Q: The target is a thioesterase superfamily protein from Pseudomonadota, and the binder is a minibinder. Structures and binding outcomes alike are computed by a structure prediction model here; no assay has measured them.
Target sequence: MNTSLSSRLAGYETWNGHDPFEDHAGPFFFRRHEDGSITCAFEATPTHCNGGGFLHGGMLMTFADYSLFAIGKDVLDGPCVTVSLTGEFTAAAGAGEFVESRGEVVRNTGSMVFLRGQVFTGHGADERILLNFSGIVKRVKKRPLEK
Starting binder, the first current lead: GTITLKDKNGKEVEVDAEKAEELTERLKAIFRQRIKLIKDESSKEAYKNSMAHYFYAKAKNIFGSEEKADAALQLFIKAINQ

In silico complex, binder last:
Amino acid sequence: MNTSLSSRLAGYETWNGHDPFEDHAGPFFFRRHEDGSITCAFEATPTHCNGGGFLHGGMLMTFADYSLFAIGKDVLDGPCVTVSLTGEFTAAAGAGEFVESRGEVVRNTGSMVFLRGQVFTGHGADERILLNFSGIVKRVKKRPLEK
Amino acid sequence: GTITLKDKNGKEVEVDAEKAEELTERLKAIFRQRIKLIKDESSKEAYKNSMAHYFYAKAKNIFGSEEKADAALQLFIKAINQ
């Protein structure tokens, strides 16, 4: 086995703490670029795919939900919940793809943050958009079981 | 307590034993379950690489040090190669 880290994921980060869903659904990563923008990534394997060998649509939606929180991290303070996540599946991909996301905060209000983005794979002329997504994340005051 | 680990160059590094054990055992268990579901070697290598990066990123967050994260990573890599 290769003991060195892949260059595709060099400089990528993950969230603090233990997220049991991410452990099983991912792993997912995010990276801040010099211009301040944030992109996310995961490496697709057969366990992310449906029976036809293509990335499961629910997997892409899971990654889009992760991406909302990563792309919006500079404005999402305190506990937040996803209120809305919508998207259009525009192309297929499968195991072996390096899947990425990009996006932006569209509007930051007192209680709601509106975001949009794309899930894609490939570079330059070979880039394919897999999902266009948009979402709304709501700030919540406190967790019900706060210790 | 602490345990002493060695980075890839053999340099000794001390890390929190409970945190290192929790992260290693949790991610090792997930890896062992998922790797069995992957049949082709290139996908296995991609998954191994992803899990190594995931471990390293989590370890960096936990220990606050690239040196400590690297030392913990070497142990994890050895464990998933068995």
Take the mutation L27->K, in the binder's helix 1. How does it fare?

A: Predicted binding is strongly reduced, so the starting design remains the current lead. L27 hardly meets the target, while K27 forms a salt bridge with the target's D23, and binder R26 gains an H-bond to target H18. Against that, binder A57 no longer touches E13 and binder L73 no longer touches L5. These contacts don't account for so large a drop: an added salt bridge is no guarantee of a better design.

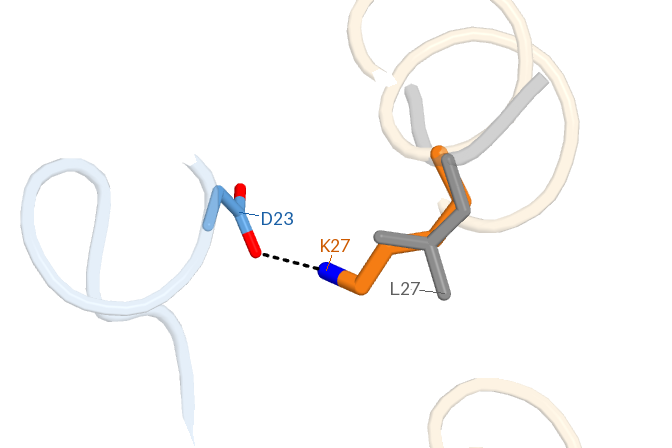
Close-up of L27->K, with the old side chain in gray, the new one in orange and target residue D23 in blue. These views use one predicted model apiece and draw its polar contacts as dashes; the discussion ignores those that don't recur across predictions.

Q: Next is N61->H in helix 2, made on that same starting design. What changes?

A: Predicted binding is improved, and this mutant becomes the current lead. The N61 side chain H-bonds to the backbone of target T14 and W15 and rests against N16. H61 keeps the bond to T14's backbone, gives up the one to W15's, and packs against both W15 and N16. A likely reason is that histidine's aromatic ring offers W15 more surface than asparagine does.

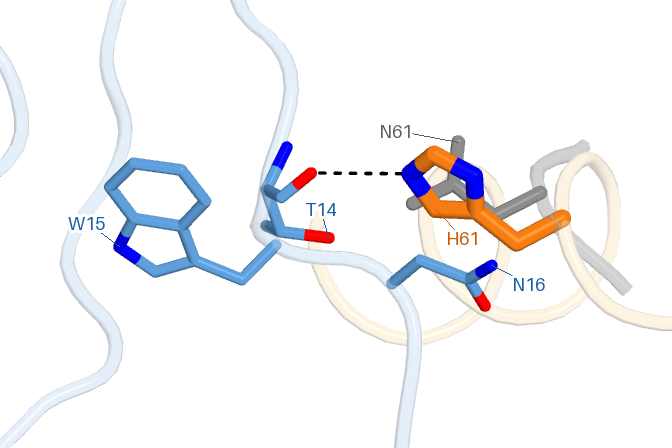
Close-up of N61->H, with target residues T14, W15 and N16.

Q: Now two mutations together on the H61 lead: R34->Y in helix 1 and A46->W in helix 2. What is the result?

A: Predicted binding is about unchanged, and the mutant is not carried forward. R34 H-bonds to the backbone of target H24 and G26 and to T47 and H48; Y34 keeps only an H-bond to H24 and packing on H24 and T47. Meanwhile A46, which has little contact, becomes W46, which packs on target E43 and G96 and H-bonds to the backbone of A44. Binder Y47 also reaches T45. Gains at 46 may offset losses at 34, but the pair can't separate them.

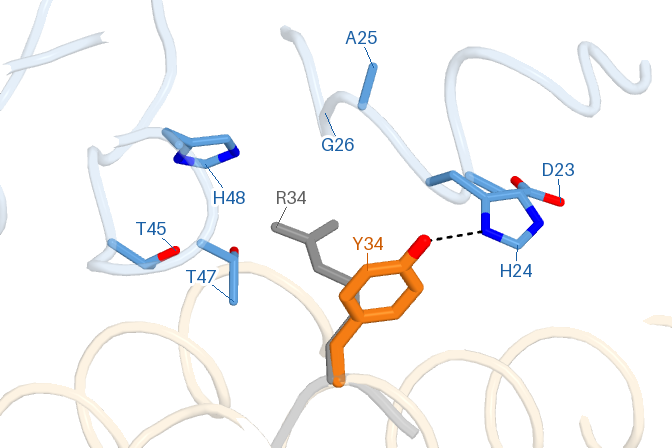
Close-up of R34->Y, with target residues D23, H24, A25, G26, T45, T47 and H48.

Q: Still on the H61 lead, consider R26->Y in helix 1 with A46->I in helix 2. Does the pair help or hurt?

A: It helps: predicted binding is improved, and the mutant becomes the current lead. R26 packs on target H18 and forms a salt bridge with D23. Y26 swaps that salt bridge for an H-bond to D23 and packs on both residues. I46 packs on target E43 and T45, where A46 does little. Binder S50 gains an H-bond from its backbone to E43, though Y54 loses contact with E22. The larger nonpolar surface at both positions plausibly contributes, but neither mutation is tested alone.

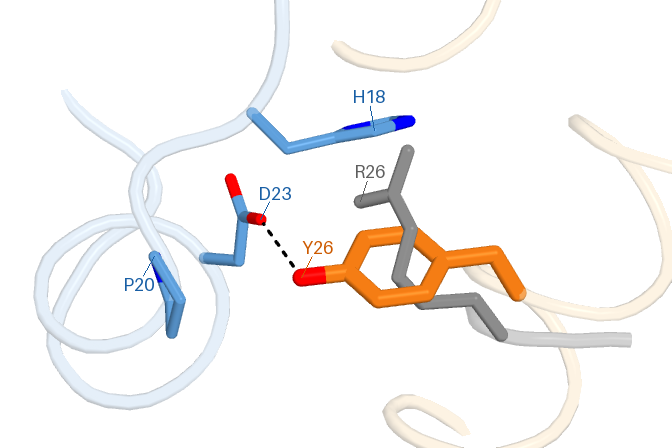
Close-up of R26->Y, with target residues H18, P20 and D23.

Q: On this new lead, L37->Y in helix 1 is paired with E45->Q in helix 2. What happens to binding?

A: Predicted binding is improved again, and the lead now carries Y37 and Q45 too. The direct gain shows at 45: E45 has no steady contact, whereas Q45 packs on target M1 and its side chain H-bonds to the backbone of N2. At 37, the packing on T47 mostly fades. Nearby, binder I38 packs on P46, and N49 trades an H-bond to E43 for contact with S4, including its backbone. I46 loses T45, and S50 loses its backbone H-bond to E43. The contacts point toward Q45, but the pair doesn't prove it.

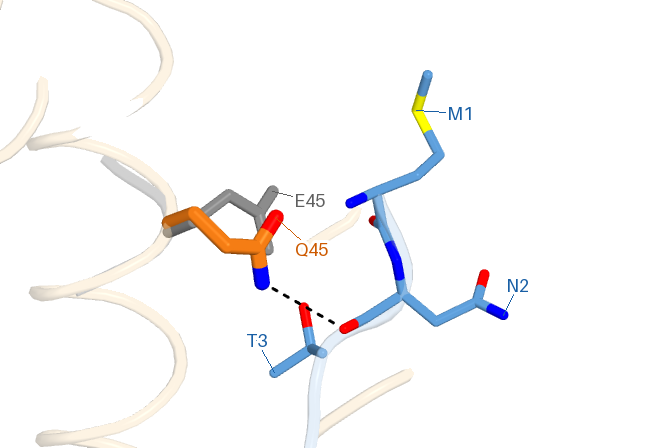
Close-up of E45->Q, with target residues M1, N2 and T3.

Q: Two helix 2 positions come next: Y54->R and A57->D. How does the current lead take them?

A: Badly: predicted binding is strongly reduced, and the lead stays as it is. Y54 packs on target T14, D23, P27 and F29 and H-bonds to D23, while A57 sits against E13 and T14. With both mutations, the model finds no reliable placement for the binder, so there are no new contacts to read. One inference is that D57 would bring a negative charge near the negative E13. The share owed to R54 is unknown.

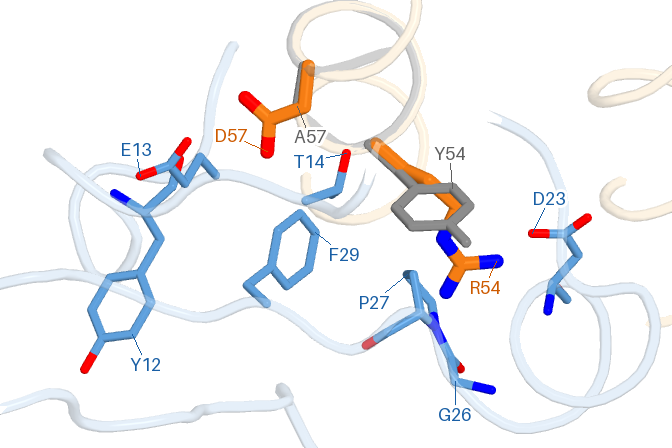
Close-up of Y54->R and A57->D, the mutant laid onto the earlier design's pose, with target residues Y12, E13, T14, D23, G26, P27 and F29.

Q: What about S50->N in helix 2 together with L73->V in helix 3?

A: Predicted binding is reduced, and the current lead is kept. S50 H-bonds to target E43; N50 loses that bond and packs on P27 instead. L73 packs on target L5, but the shorter V73 scarcely reaches it, which may be part of the cost. Q45 also loses its H-bond to N2's backbone, and N49 loses its H-bond to S4's backbone and its packing on S6. The two mutations can't be told apart here.

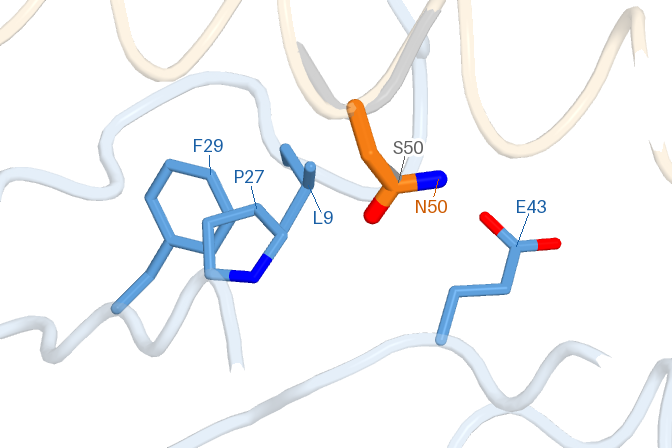
Close-up of S50->N, with target residues L9, P27, F29 and E43.

Q: Return to position 61 in the lead, this time with H61->D. Does aspartate serve there?

A: Less well: predicted binding is reduced, and H61 stays. D61 H-bonds to target N16 and packs on it, but it gives up the H-bond to T14's backbone and the packing on W15. Binder I77 picks up M1, while A57 loses E13. The likely reason is that a small, charged side chain is a poor partner for the aromatic W15.

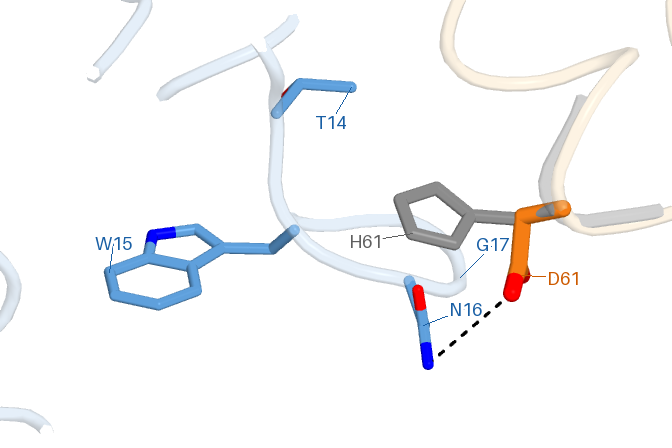
Close-up of H61->D, with target residues T14, W15, N16 and G17.

Q: Now R34->E in helix 1 and K58->E in helix 2, two charge reversals at once. What follows?

A: Predicted binding is strongly reduced, and the lead is unchanged. R34 H-bonds to the backbone of target H24 and G26 and to T47 and H48, packing on the last two. K58 packs on T14 and H-bonds to the backbone of W15 and G17. With glutamate at both positions, the model can't place the binder dependably. Negative charges probably sit poorly near the target's acidic D23, but which glutamate does more harm is unresolved.

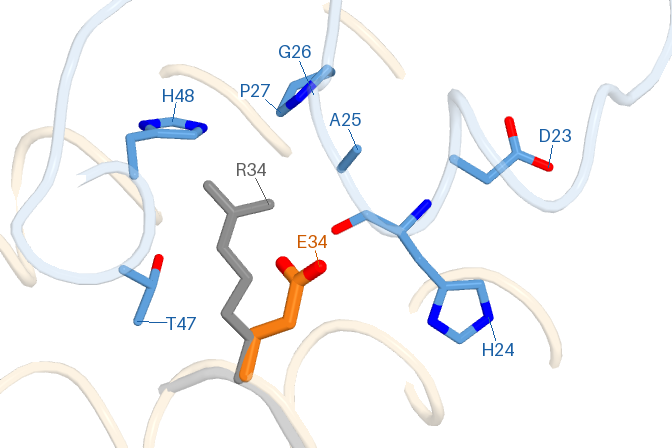
Close-up of R34->E, the mutant laid onto the earlier design's pose, with target residues D23, H24, A25, G26, P27, T47 and H48.

Q: Try H61->N, which restores the original residue, along with N81->Q in helix 3. Where does that lead?

A: To strongly reduced predicted binding, so neither is kept. N61 now has no steady contact, losing H61's hold on T14, W15 and N16. N81 H-bonds to target T3, and Q81 does not. N49 also lets go of S4 and S6. In the starting design N61 does contact this loop, so its identity alone doesn't explain the loss; the pair leaves the cause open.

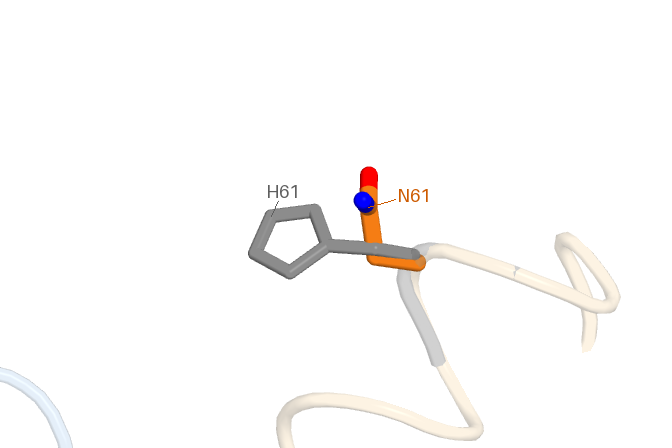
Close-up of H61->N, the old binder laid onto the new pose, with no target residue close enough to be drawn.

Q: A smaller change on the same lead: S50->A. What does removing the hydroxyl do?

A: Very little: predicted binding is about unchanged, and S50 is retained. S50 H-bonds to target E43, whereas A50 simply packs against it. The inference is that this H-bond adds little, and that a small side chain is enough here.

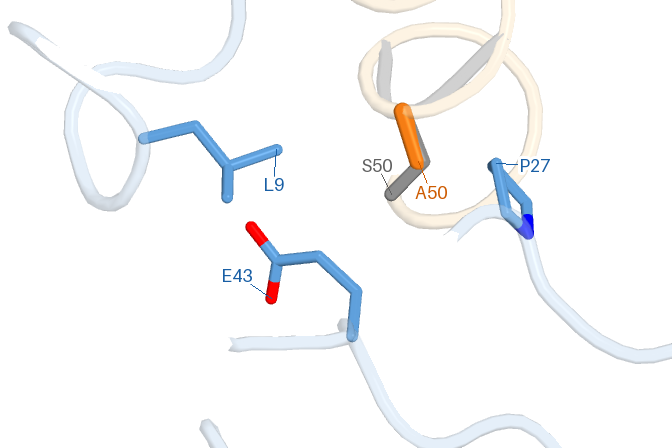
Close-up of S50->A, with target residues L9, P27 and E43.

Q: Consider Y26->K in helix 1 with K58->V in helix 2. How does this pair do?

A: Predicted binding is strongly reduced, and the current lead stands. Y26 packs on target H18 and D23 and H-bonds to D23; K58 H-bonds to the backbone of W15 and G17. In the mutant, the binder has no trustworthy placement. Valine's nonpolar side chain can't make K58's H-bonds, a plausible cause, though K26 may matter as well.

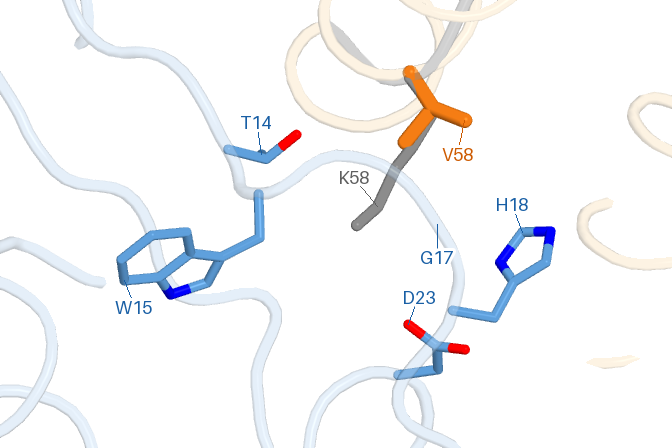
Close-up of K58->V, the mutant laid onto the earlier design's pose, with target residues T14, W15, G17, H18 and D23.

Q: L23->Y, in helix 1, is tested alone. Does an aromatic ring find a use there?

A: Not in this model: predicted binding is strongly reduced, and L23 stays. L23 only grazes target H18, and Y23 makes no steady contact. Elsewhere, Q45 loses N2's backbone, N49 swaps S4's backbone for an H-bond to E43, and binder Y56 loses L5. The direct contacts are too slight to explain the size of the drop.

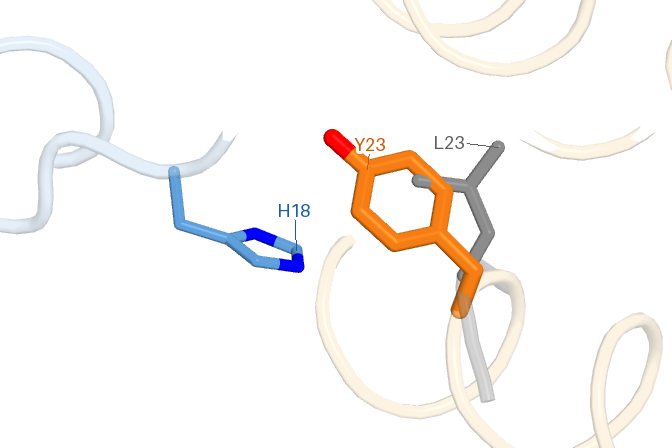
Close-up of L23->Y, with target residue H18.

Q: Position 50 again, now S50->K. What does a long, positive side chain do beside E43?

A: Predicted binding is strongly reduced, and the lead keeps S50. Despite the opposite charge of target E43, the model finds no dependable placement for the mutant. Since alanine is tolerated here, lysine's size is a reasonable suspect, but there are no contacts to confirm it.

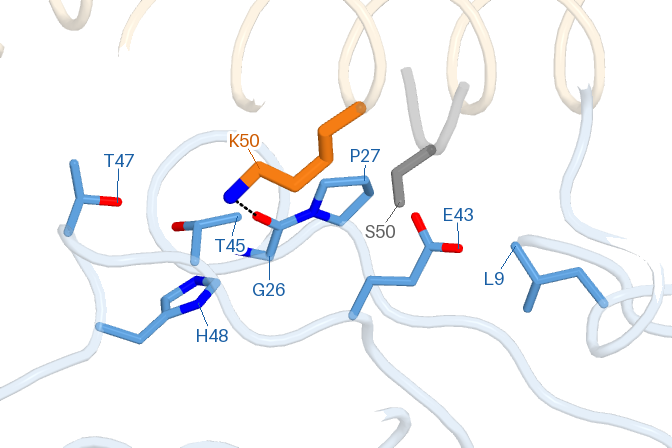
Close-up of S50->K, with target residues L9, G26, P27, E43, T45, T47 and H48.

Q: Y54->A now isolates position 54. How much does the tyrosine matter?

A: It matters plainly: predicted binding is reduced, and Y54 stays. A54 still touches target P27 and F29 but loses T14 and D23, including the H-bond to D23. K58 gains a salt bridge with D23, yet I38 loses P46, Q45 loses N2's backbone and H53 loses L5. Alanine is probably too small to fill tyrosine's place.

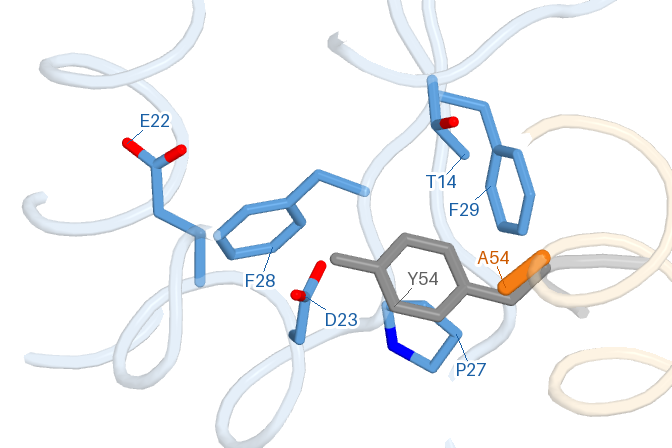
Close-up of Y54->A, with target residues T14, E22, D23, P27, F28 and F29.

Q: Next, D40->P in the loop after helix 1, with A57->L in helix 2. What is the outcome?

A: Predicted binding is strongly reduced, and neither mutation is kept. D40 hardly touches target P46, while A57 packs on E13 and T14. The mutant has no reliable placement. Proline's rigidity may disturb the loop, but nothing here separates it from the effect of L57.

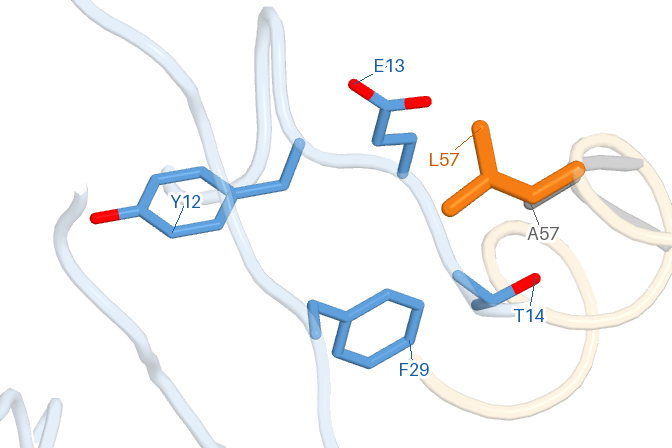
Close-up of A57->L, the mutant laid onto the earlier design's pose, with target residues Y12, E13, T14 and F29.

Q: And Y54->L with A57->M, both in helix 2?

A: Predicted binding is about unchanged, so the current lead remains. L54 keeps the packing on target T14, D23, P27 and F29 but loses the H-bond to D23. M57 still packs on E13 and T14. K58 gains contact with H18, and Q45 moves its H-bond from N2's backbone to T3, while I38 loses P46 and H53 loses L5. A sizeable nonpolar side chain at 54 seems able to cover most of tyrosine's role, at least beside M57.

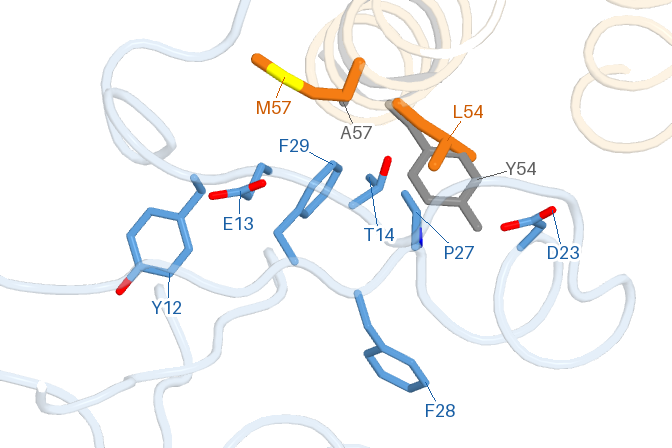
Close-up of Y54->L and A57->M, with target residues Y12, E13, T14, D23, P27, F28 and F29.

Q: Which design is the best overall, and what does it carry?

A: It is the lead with R26->Y, L37->Y, E45->Q, A46->I and N61->H. Its predicted binding is far better than the starting design's, and its modelled interface is confident.
Final design: GTITLKDKNGKEVEVDAEKAEELTEYLKAIFRQRIKYIKDESSKQIYKNSMAHYFYAKAKHIFGSEEKADAALQLFIKAINQ

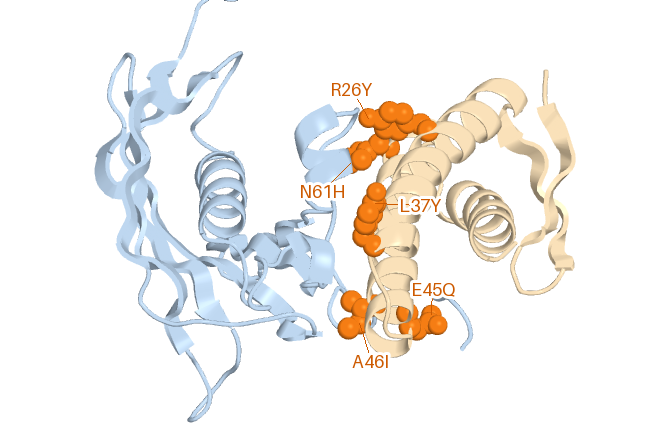
The whole final complex, target in pale blue and binder in pale orange, with the side chains that differ from the start as orange spheres.

Q: So what does this target want from a binder?

A: The predictions favor a helix 2 that lies along the target's N-terminal loops and F29. At 61, histidine suits W15 and N16 better than asparagine or aspartate. At 54, they favor a large side chain with nonpolar surface: tyrosine, or leucine alongside M57, but not alanine. Position 50 wants something small, serine or alanine; lysine is to be avoided, and asparagine does poorly in its one pairing. Lysine is the safe choice at 58, since glutamate and valine each appear in a failed pair.

In helix 1, Y26 meets H18 and D23, and R34 grips the stretch from H24 to H48. Tyrosine at 34 is tolerated alongside W46, while glutamate appears only in a failed pair. Q45 and I46 arrive in improving pairs, so their individual worth is likely but unproven. I30, M51 and H53 also line the interface, but no mutation tests them.

What to avoid? Negative charge near E13 and D23 is a poor bet, as is judging a position by its contacts alone. L23 and L27 scarcely touch the target, yet changing either one strongly reduces predicted binding.